A binder to this site on ribosome-binding factor A had to cover exposed leucine and phenylalanine side chains while also satisfying loop backbone groups and the charged residues around them. An antibody Fv was edited against this mixed surface, each step starting from the best design so far. All structures and binding outcomes described here were computed predictions, and none was measured.

Target sequence: MSRLERVAQQLKREISKILLSEVQDPRIGFLTVTNVKVSPDLRVAKVYYTILGDEKLRESTQEGLESATRYIRRLVAHRMKIKFIPEIRFYFDSELTRRLKVDKILDELRDETMEFDKEEDSSEQ

Starting Fv: VH: EVQLVESGGGLVQPGGSLRLSCAASGFTLSSYFIHWVRQAPGKGLEWVASILSEYDVTYYADSVKGRFTISADTSKNTAYLQMNSLRAEDTAVYYCARTKTDLFEPNYLAYWGQGTLVTVSS VL: DIQMTQSPSSLSASVGDRVTITCRASQSISSLLAWYQQKPGKAPKLLIYSASSLQSGVPSRFSGSRSGTDFTLTISSLQPEDFATYYCQQGFSRLPTFGQGTKVEIK

Here is the predicted structure of the unmutated complex.
């Protein structure tokens, strides 16, 4: 595991814990950090997240995260004890959210299949 | 197959203690929020506590804060609810429940155990 | 805490009736609401998540909708197995809360 990968994994853990326990901005919904990518020079950390809900919740969450980046970076600096803490930038993870949306559609199709099969059984009378 | 089995309920006097267990199978417990939800006889559902043990994160209802402690033992794939300073109003069936997915998704409780009864009585 | 106010507390209905249960959140919760069915002596069962999405295995006579902070569970044609208590629950916050429940009884 490279140094970049170790730093990214630790950032993901600490940022996730901070967002779950220490950030109380009402604009920020209940979100999941899905990935962290750190630049080779360790100056920038891209933090990818997903949140389920409507577009209004997603937009307000992004705004809240952007407002909280300095606070989150300060908490990360306190916890990780590394010489330089990367600048933190939040990005909505559209790839994972798209996958979750597909799973929901598949659940709906499965239910429709069950209802269709149920109707056939009933018509058997 | 996802299963949750509660145990440890029983009769206890006010001021006493009990420890409930939630044994999980069919999934890795530490990856999901695990919740305790209770239901007093003839009453509705009340959320009590939750844990995401991968990140050492716990949440508690105000009614149990300072008296109850939720924990997990990942080697046993089991969550626990330590209940101290029990009161008559803690009398309930206690359910453990797991969320629908292992993402930090909204707390939709898709899997439930059968419950364990705690009776707090003189 | 986010309070969920559910109504009615109970209702009587006949097989085949259309049944509507409502739940109001004390603040915006987006669409992040679940509905549960509970029969006596049994654990609750998830029916609907995200306000309107049916959990796998739930019959299509169940549906959910949202208007602002008001949420509705509808059973289009009540069946004998639908006599139970129904609960709403907000999944928006870290501290989930339930409505008081609605008991659906045979008339």
């Amino acid at each position: 595991m490279s140094r970049l990968e170790r730093v990214a994994q630790q950032l993901k853990r600490e940022i996730s814990k901070i967002l779950l326990s220490e950030v109380q901005d009402p604009r920020i919904g209940f979100l999941t950090v899905t990935n962290v990518k750190v630049s080779p020079d360790l100056r920038v950390a891209k933090v990818y997240y997903t949140i389920l809900g409507d577009e209004k919740l997603r937009e307000s969450t992004q705004e809240g995260l952007e407002s909280a980046t300095r606070y989150i970076r300060r908490l990360v600096a306190h916890r990780m004890k590394i010489k330089f803490i990367p600048e933190i930038r939040f990005y909505f993870d559209s790839e994972l959210t798209r996958r979750l949306k597909v799973d929901k559609i598949l659940d709906e199709l499965r239910d429709e299949t069950m209802e269709f099969d149920k109707e056939e059984d009933s018509s058997e009378q | 197959e996802v299963q949750l089995v509660e145990s440890g309920g029983g009769l206890v006097q006010p001021g006493g203690s009990l420890r409930l267990s939630c044994a999980a199978s069919g999934f890795t417990l530490s990856s999901y929020f695990i919740h305790w939800v209770r239901q007093a006889p003839g009453k509705g559902l009340e959320w009590v506590a939750s844990i995401l043990s991968e990140y050492d994160v716990t949440y508690y209802a105000d009614s149990v804060k300072g008296r109850f402690t939720i924990s997990a033992d990942t080697s046993k794939n089991t969550a626990y609810l330590q209940m101290n300073s029990l009161r008559a109003e803690d009398t309930a069936v206690y359910y453990c429940a797991r969320t629908k997915t292992d993402l930090f998704e909204p707390n939709y409780l898709a899997y439930w155990g059968q419950g364990t009864l705690v009776t707090v009585s003189s | 805490d986010i309070q969920m106010t559910q109504s009615p507390s109970s209702l009587s209905a006949s097989v085949g009736d259309r049944v509507t249960i409502t739940c109001r959140a004390s603040q915006s919760i987006s669409s992040l609401l679940a509905w549960y069915q509970q029969k006596p002596g049994k654990a609750p069962k998830l029916l609907i998540y995200s306000a309107s999405s049916l959990q796998s295995g739930v019959p299509s006579r169940f549906s959910g909708s949202r208007s602002g902070t008001d949420f509705t569970l509808t059973i289009s044609s009540l069946q004998p197995e639908d006599f139970a208590t129904y609960y709403c629950q907000q999944g928006f916050s870290r501290l989930p809360t339930f409505g008081q429940g609605t008991k659906v009884e045979i008339k």

Binder residues carry HC (heavy chain) or LC (light chain), and residues without a prefix belong to the target. Numbering is sequential along each chain rather than by an antibody scheme.

Step 1 combined HC Leu103Pro in CDR-H3 with LC Gly91Pro in CDR-L3. The leucine had rested against Thr32, and the glycine had only grazed Phe30. Predicted affinity fell sharply, and the variant could not be placed reliably on the target. Proline restricts the backbone and removes an amide hydrogen, so either edit may have distorted its loop.

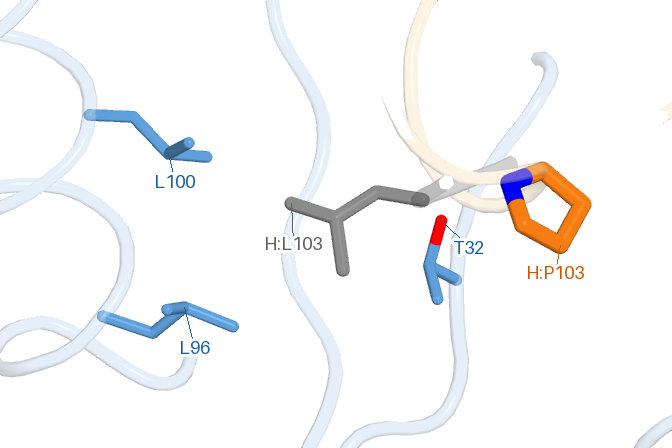
HC Leu103Pro laid onto the earlier pose near Thr32, Leu96 and Leu100, with the old side chain gray, the new one orange and target residues blue. Dashes in these pictures mark polar contacts in a single prediction; the text goes by what most predictions agree on, which may be fewer bonds.

Step 2 made HC Tyr55Phe in CDR-H2, where the tyrosine had lain against Arg13, Ser16 and Leu20 on a target helix. The variant was far inferior by the score and had no dependable binding mode. Only a hydroxyl had been removed, suggesting that a wholly nonpolar ring suited this partly polar surface poorly.

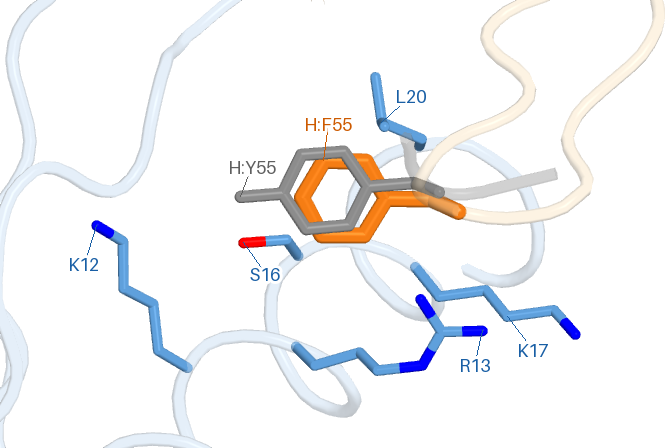
HC Tyr55Phe beside target Arg13, Ser16, Lys17 and Leu20.

Step 3 introduced HC Ile34Thr, HC Pro106Trp and LC Leu32Phe. The CDR-H1 isoleucine had made no lasting target contact, the CDR-H3 proline had brushed Phe30 and Leu52, and the CDR-L1 leucine had covered Leu52 and Gly53. The modelled interface deteriorated severely, leaving no well-defined complex. The larger rings may have crowded the target, or threonine may have disturbed the HC core, but the edits were not separated.

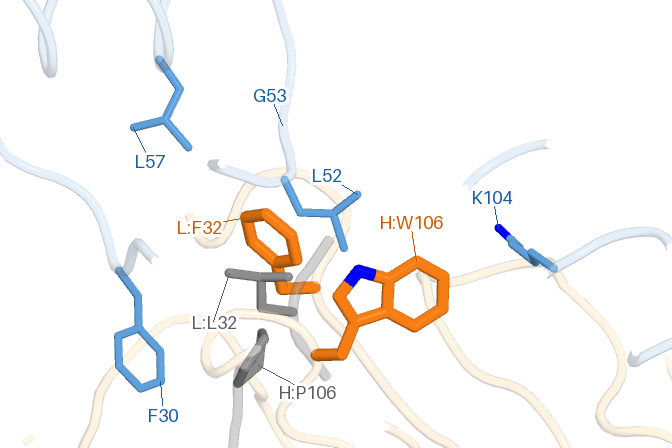
LC Leu32Phe and HC Pro106Trp near target Phe30, Leu52 and Gly53.

Step 4 paired the framework edit LC Tyr49His with LC Phe92Ile in CDR-L3. The tyrosine had lightly touched Lys104 and Asp107, and the phenylalanine had skimmed Phe30 and Leu57. Predicted affinity decreased. The histidine formed a hydrogen bond to Glu108, but the isoleucine no longer reached Leu57, and LC Leu32 lost Gly53. The new polar contact apparently did not repay the reduced packing.

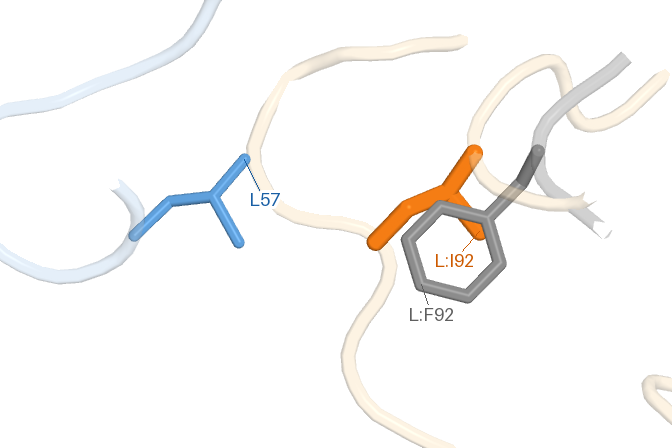
LC Phe92Ile beside target Leu57.

Step 5 altered CDR-H3 with HC Leu103Phe, HC Phe104Gly and HC Glu105Gly. The leucine had contacted Thr32 and the glutamate Leu52, while the original phenylalanine had met Leu20, Leu31 and Thr32, with a backbone hydrogen bond to Thr32. This design was expected to be a much weaker binder, and its placement was uncertain. Adjacent glycines may have made the loop too flexible, although no single edit could be blamed.

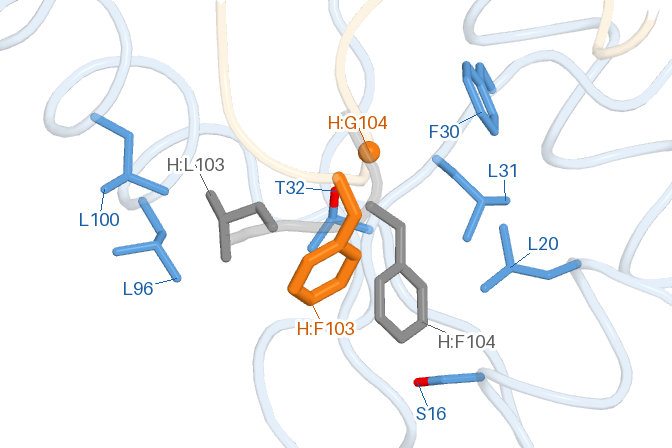
HC Phe104Gly and HC Leu103Phe near target Leu20, Phe30, Leu31 and Thr32.

Step 6 brought together HC Glu105Tyr, LC Ser31Ile and LC Arg94Lys. The glutamate had lain against Leu52, and the CDR-L1 serine had grazed Gly53 and Asp54. The CDR-L3 arginine had contacted Phe30 and hydrogen-bonded to the backbone of Leu19 and Leu20. Predicted affinity rose, and all three edits were carried forward. The tyrosine packed against Phe30, Ile51 and Leu52 and hydrogen-bonded to the Leu52 backbone. The isoleucine took over Gly53 from LC Leu32, while the lysine kept the arginine's contacts and added packing against Leu20. Fuller coverage of nonpolar surface was a plausible shared cause.

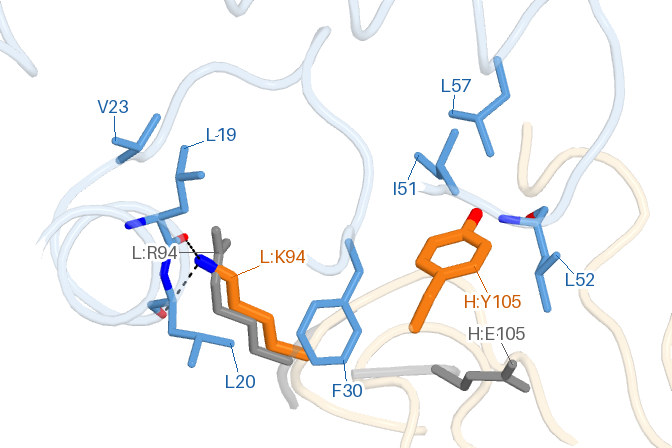
LC Arg94Lys and HC Glu105Tyr with target Leu19, Leu20, Phe30, Ile51 and Leu52.

Step 7 tested HC Tyr55His, replacing a ring that now touched Arg13, Ser16, Lys17 and Leu20. Against the best design so far, predicted affinity decreased steeply. Histidine retained only Arg13, and HC Pro106 and LC Leu32 both lost their packing against Leu52. New contacts elsewhere with Val23, Gly29 and Phe30 did not compensate. The smaller, polar ring probably covered the helix poorly.

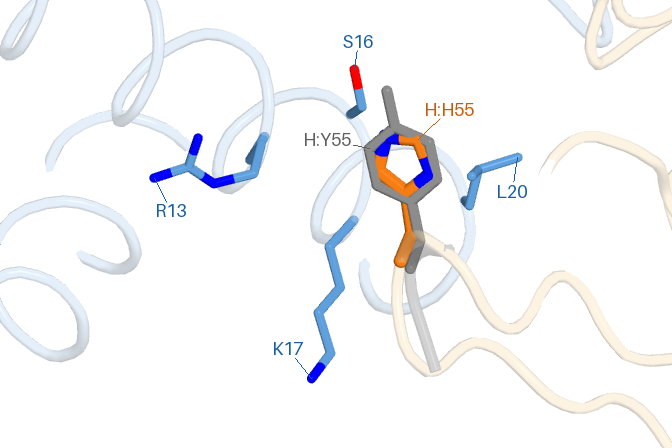
HC Tyr55His beside target Arg13, Ser16, Lys17 and Leu20.

In step 8, LC Leu32Met replaced a side chain resting on Leu52. The result was inferior by the score. Methionine touched the same residue, so the contacts did not explain the loss, though its more flexible chain may have fitted less snugly.

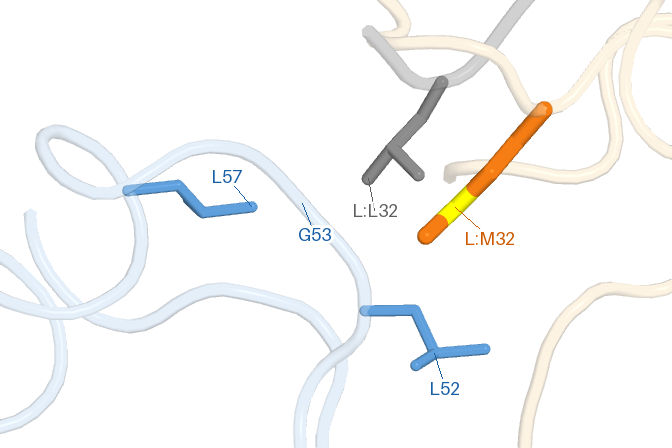
LC Leu32Met near target Leu52, Gly53 and Leu57.

Step 9 joined HC Phe33Leu in CDR-H1 with LC Ser93Ala in CDR-L3. The phenylalanine had packed against Phe30, which the serine had only brushed. Predicted affinity fell by a wide margin. Leucine still reached Phe30, whereas alanine made no persistent contact. Loss of packing between aromatic rings was a possible cause, but the serine edit could also have contributed.

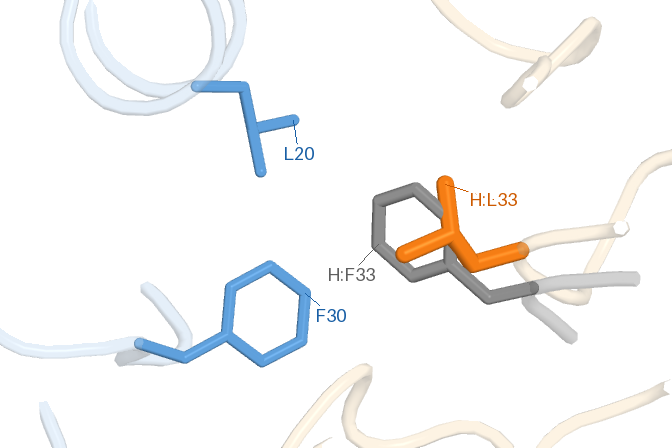
HC Phe33Leu beside target Leu20 and Phe30.

Step 10 made HC Tyr105Val, removing the ring that had spanned Phe30, Ile51 and Leu52. Predicted affinity was essentially unchanged, and the edit was not kept. Valine contacted only Phe30, the hydrogen bond to Leu52 disappeared, and the binder shifted. That repositioning may have offset the losses, since the contacts alone did not account for the tie.

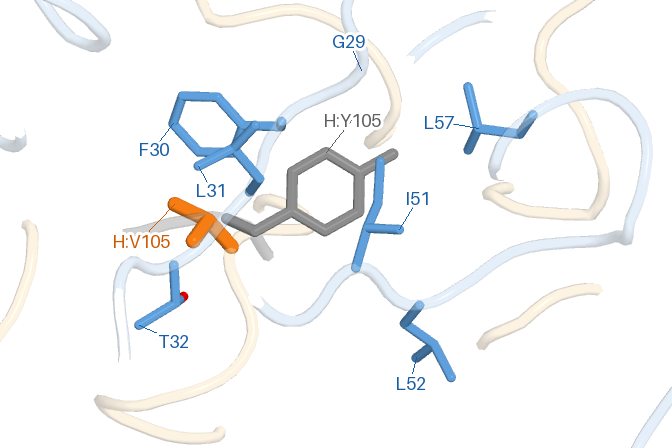
HC Tyr105Val near target Phe30, Ile51 and Leu52.

Step 11 applied HC Tyr55Leu to the tyrosine lying along Arg13, Ser16, Lys17 and Leu20. The modelled interface improved, making this the best design so far. Leucine packed against Arg13 and Ser16, HC Asn107 gained Phe30, and HC Phe104 lost its backbone hydrogen bond to Thr32. The tyrosine hydroxyl was therefore dispensable. A branched aliphatic group may have fitted the hydrocarbon stem of Arg13 better than any ring tried.

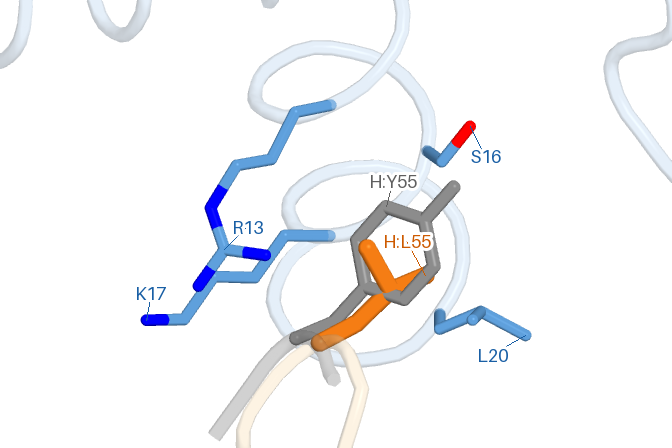
HC Tyr55Leu beside target Arg13, Ser16, Lys17 and Leu20.

Step 12 combined HC Leu103Tyr and LC Lys94Trp. The leucine had contacted Thr32 and Leu100, with a backbone hydrogen bond to Thr32. The lysine had lain against Leu20 and hydrogen-bonded to the backbone of Leu19, Leu20 and Val23. The variant was expected to be a far weaker binder, and no credible complex emerged. Tryptophan probably could not reproduce the ammonium group's hydrogen bonds, although added bulk at either position may have mattered.

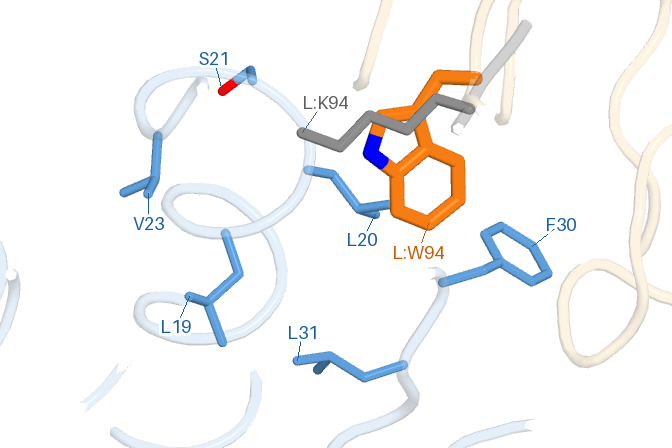
LC Lys94Trp near target Leu19, Leu20, Val23 and Phe30.

Step 13 introduced HC Phe104Ala and HC Pro106Ser. The phenylalanine had packed against Leu20, Phe30 and Thr32, while the proline had just reached Leu52. Predicted affinity increased, and both edits were retained. Alanine settled against Leu52, and serine lightly touched Phe30 and Leu52. HC Tyr105 moved from Leu52 to Leu20, HC Leu55 exchanged Ser16 for Lys17, and HC Lys100 gained a salt bridge with Asp107. Together, the edits seem to have let CDR-H3 rearrange so that its tyrosine covered the vacated surface.

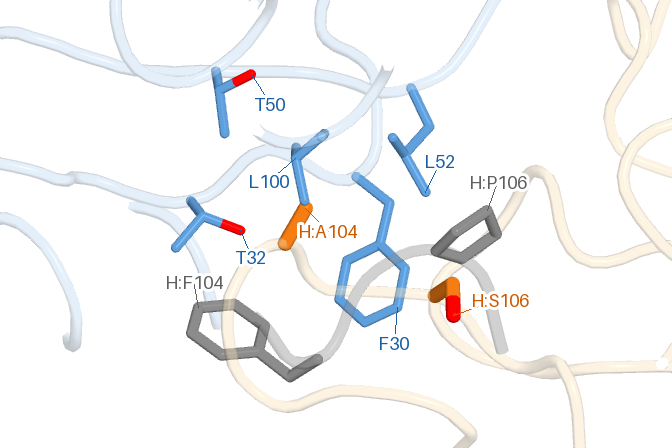
HC Phe104Ala and HC Pro106Ser near target Phe30, Thr32 and Leu52, with the old binder laid onto the new pose.

Step 14 paired HC Tyr59Ile in CDR-H2 with LC Ser93Leu. The tyrosine had rested on Leu20 and hydrogen-bonded to its backbone, and the serine had grazed Phe30. The modelled interface deteriorated greatly. Isoleucine scarcely reached Leu20, and leucine only brushed Ile28. The binder shifted, gaining contacts with Lys17, Phe30 and Leu100 but separating HC Leu55 from Arg13, HC Ala104 from Leu52 and HC Tyr105 from Leu20. Losing the tyrosine's hydrogen bond, adding bulk to CDR-L3, or both may have displaced it.

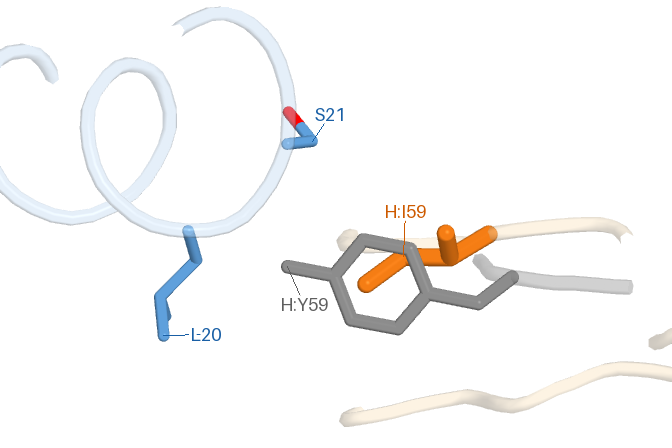
HC Tyr59Ile beside target Leu20 and Ser21.

Step 15 made HC Ser106Arg and, in CDR-L2, LC Ser53Asn. The former serine had skimmed Phe30 and Leu52, and the latter had hydrogen-bonded to Lys104. Predicted affinity fell. Arginine packed against Thr32 and hydrogen-bonded to it, while asparagine touched Lys104 without the earlier bond. The binder moved, and HC Tyr105 left Leu20 and Phe30 for Leu52, suggesting that the preceding loop rearrangement had been partly undone.

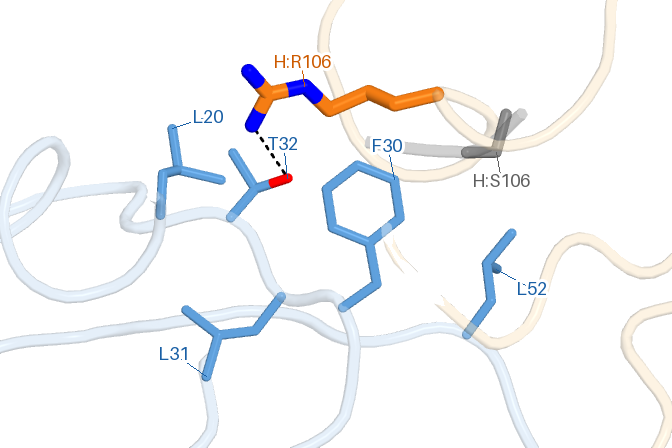
HC Ser106Arg near target Leu20, Phe30, Thr32 and Leu52.

In step 16, HC Ala104Ser added a hydroxyl to the side chain lying against Leu52. The variant was about level by the score, and alanine was kept. Serine preserved that contact and hydrogen-bonded to Thr50, a gain perhaps cancelled by the cost of removing water from the hydroxyl.

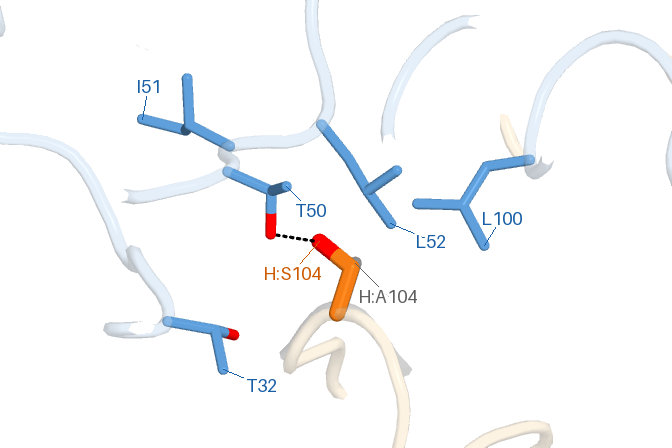
HC Ala104Ser near target Thr32, Thr50 and Leu52.

The best design overall came from step 13 and carried HC Tyr55Leu, HC Phe104Ala, HC Glu105Tyr, HC Pro106Ser, LC Ser31Ile and LC Arg94Lys. It was far superior to the starting Fv by the score, and its interface was predicted with confidence.

Final Fv: VH: EVQLVESGGGLVQPGGSLRLSCAASGFTLSSYFIHWVRQAPGKGLEWVASILSELDVTYYADSVKGRFTISADTSKNTAYLQMNSLRAEDTAVYYCARTKTDLAYSNYLAYWGQGTLVTVSS VL: DIQMTQSPSSLSASVGDRVTITCRASQSISILLAWYQQKPGKAPKLLIYSASSLQSGVPSRFSGSRSGTDFTLTISSLQPEDFATYYCQQGFSKLPTFGQGTKVEIK

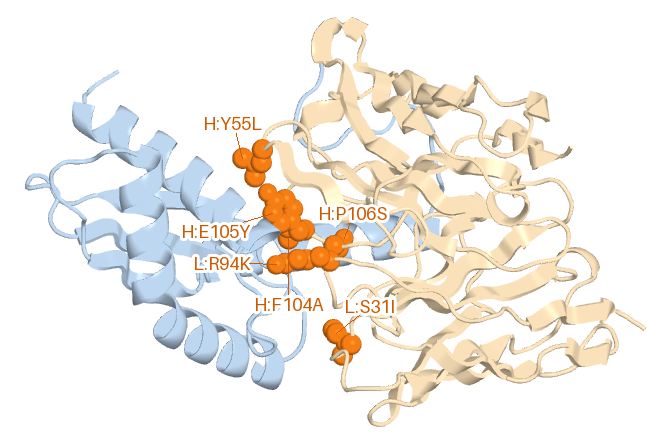
The final complex, with the target pale blue, the binder pale orange and side chains that differ from the start as orange spheres.

Overall, the predictions favored nonpolar coverage of Leu20, Phe30 and Leu52. Aromatic HC Phe33 and HC Tyr105 covered the first two, although valine had been tolerated at HC position 105 in an earlier loop, while LC Leu32 and HC Ala104 met Leu52. The hydrogen-bond donors HC Tyr59 and LC Lys94 held the backbone around Leu20. Leucine was preferred at HC position 55, as were small residues at HC positions 104 and 106 together. Around this core, HC Asp56, HC Lys100 and LC Arg66 formed salt bridges with Arg13, Asp107 and Asp54, respectively, though these were never edited.

The predictions disfavored phenylalanine or histidine at HC position 55 and methionine at LC position 32. Less certainly, because the edits came in groups, they argued against new prolines or adjacent glycines in the CDR3 loops, bulky replacements at HC positions 103 and 106 or LC position 94, and removal of the rings of HC Phe33 and HC Tyr59.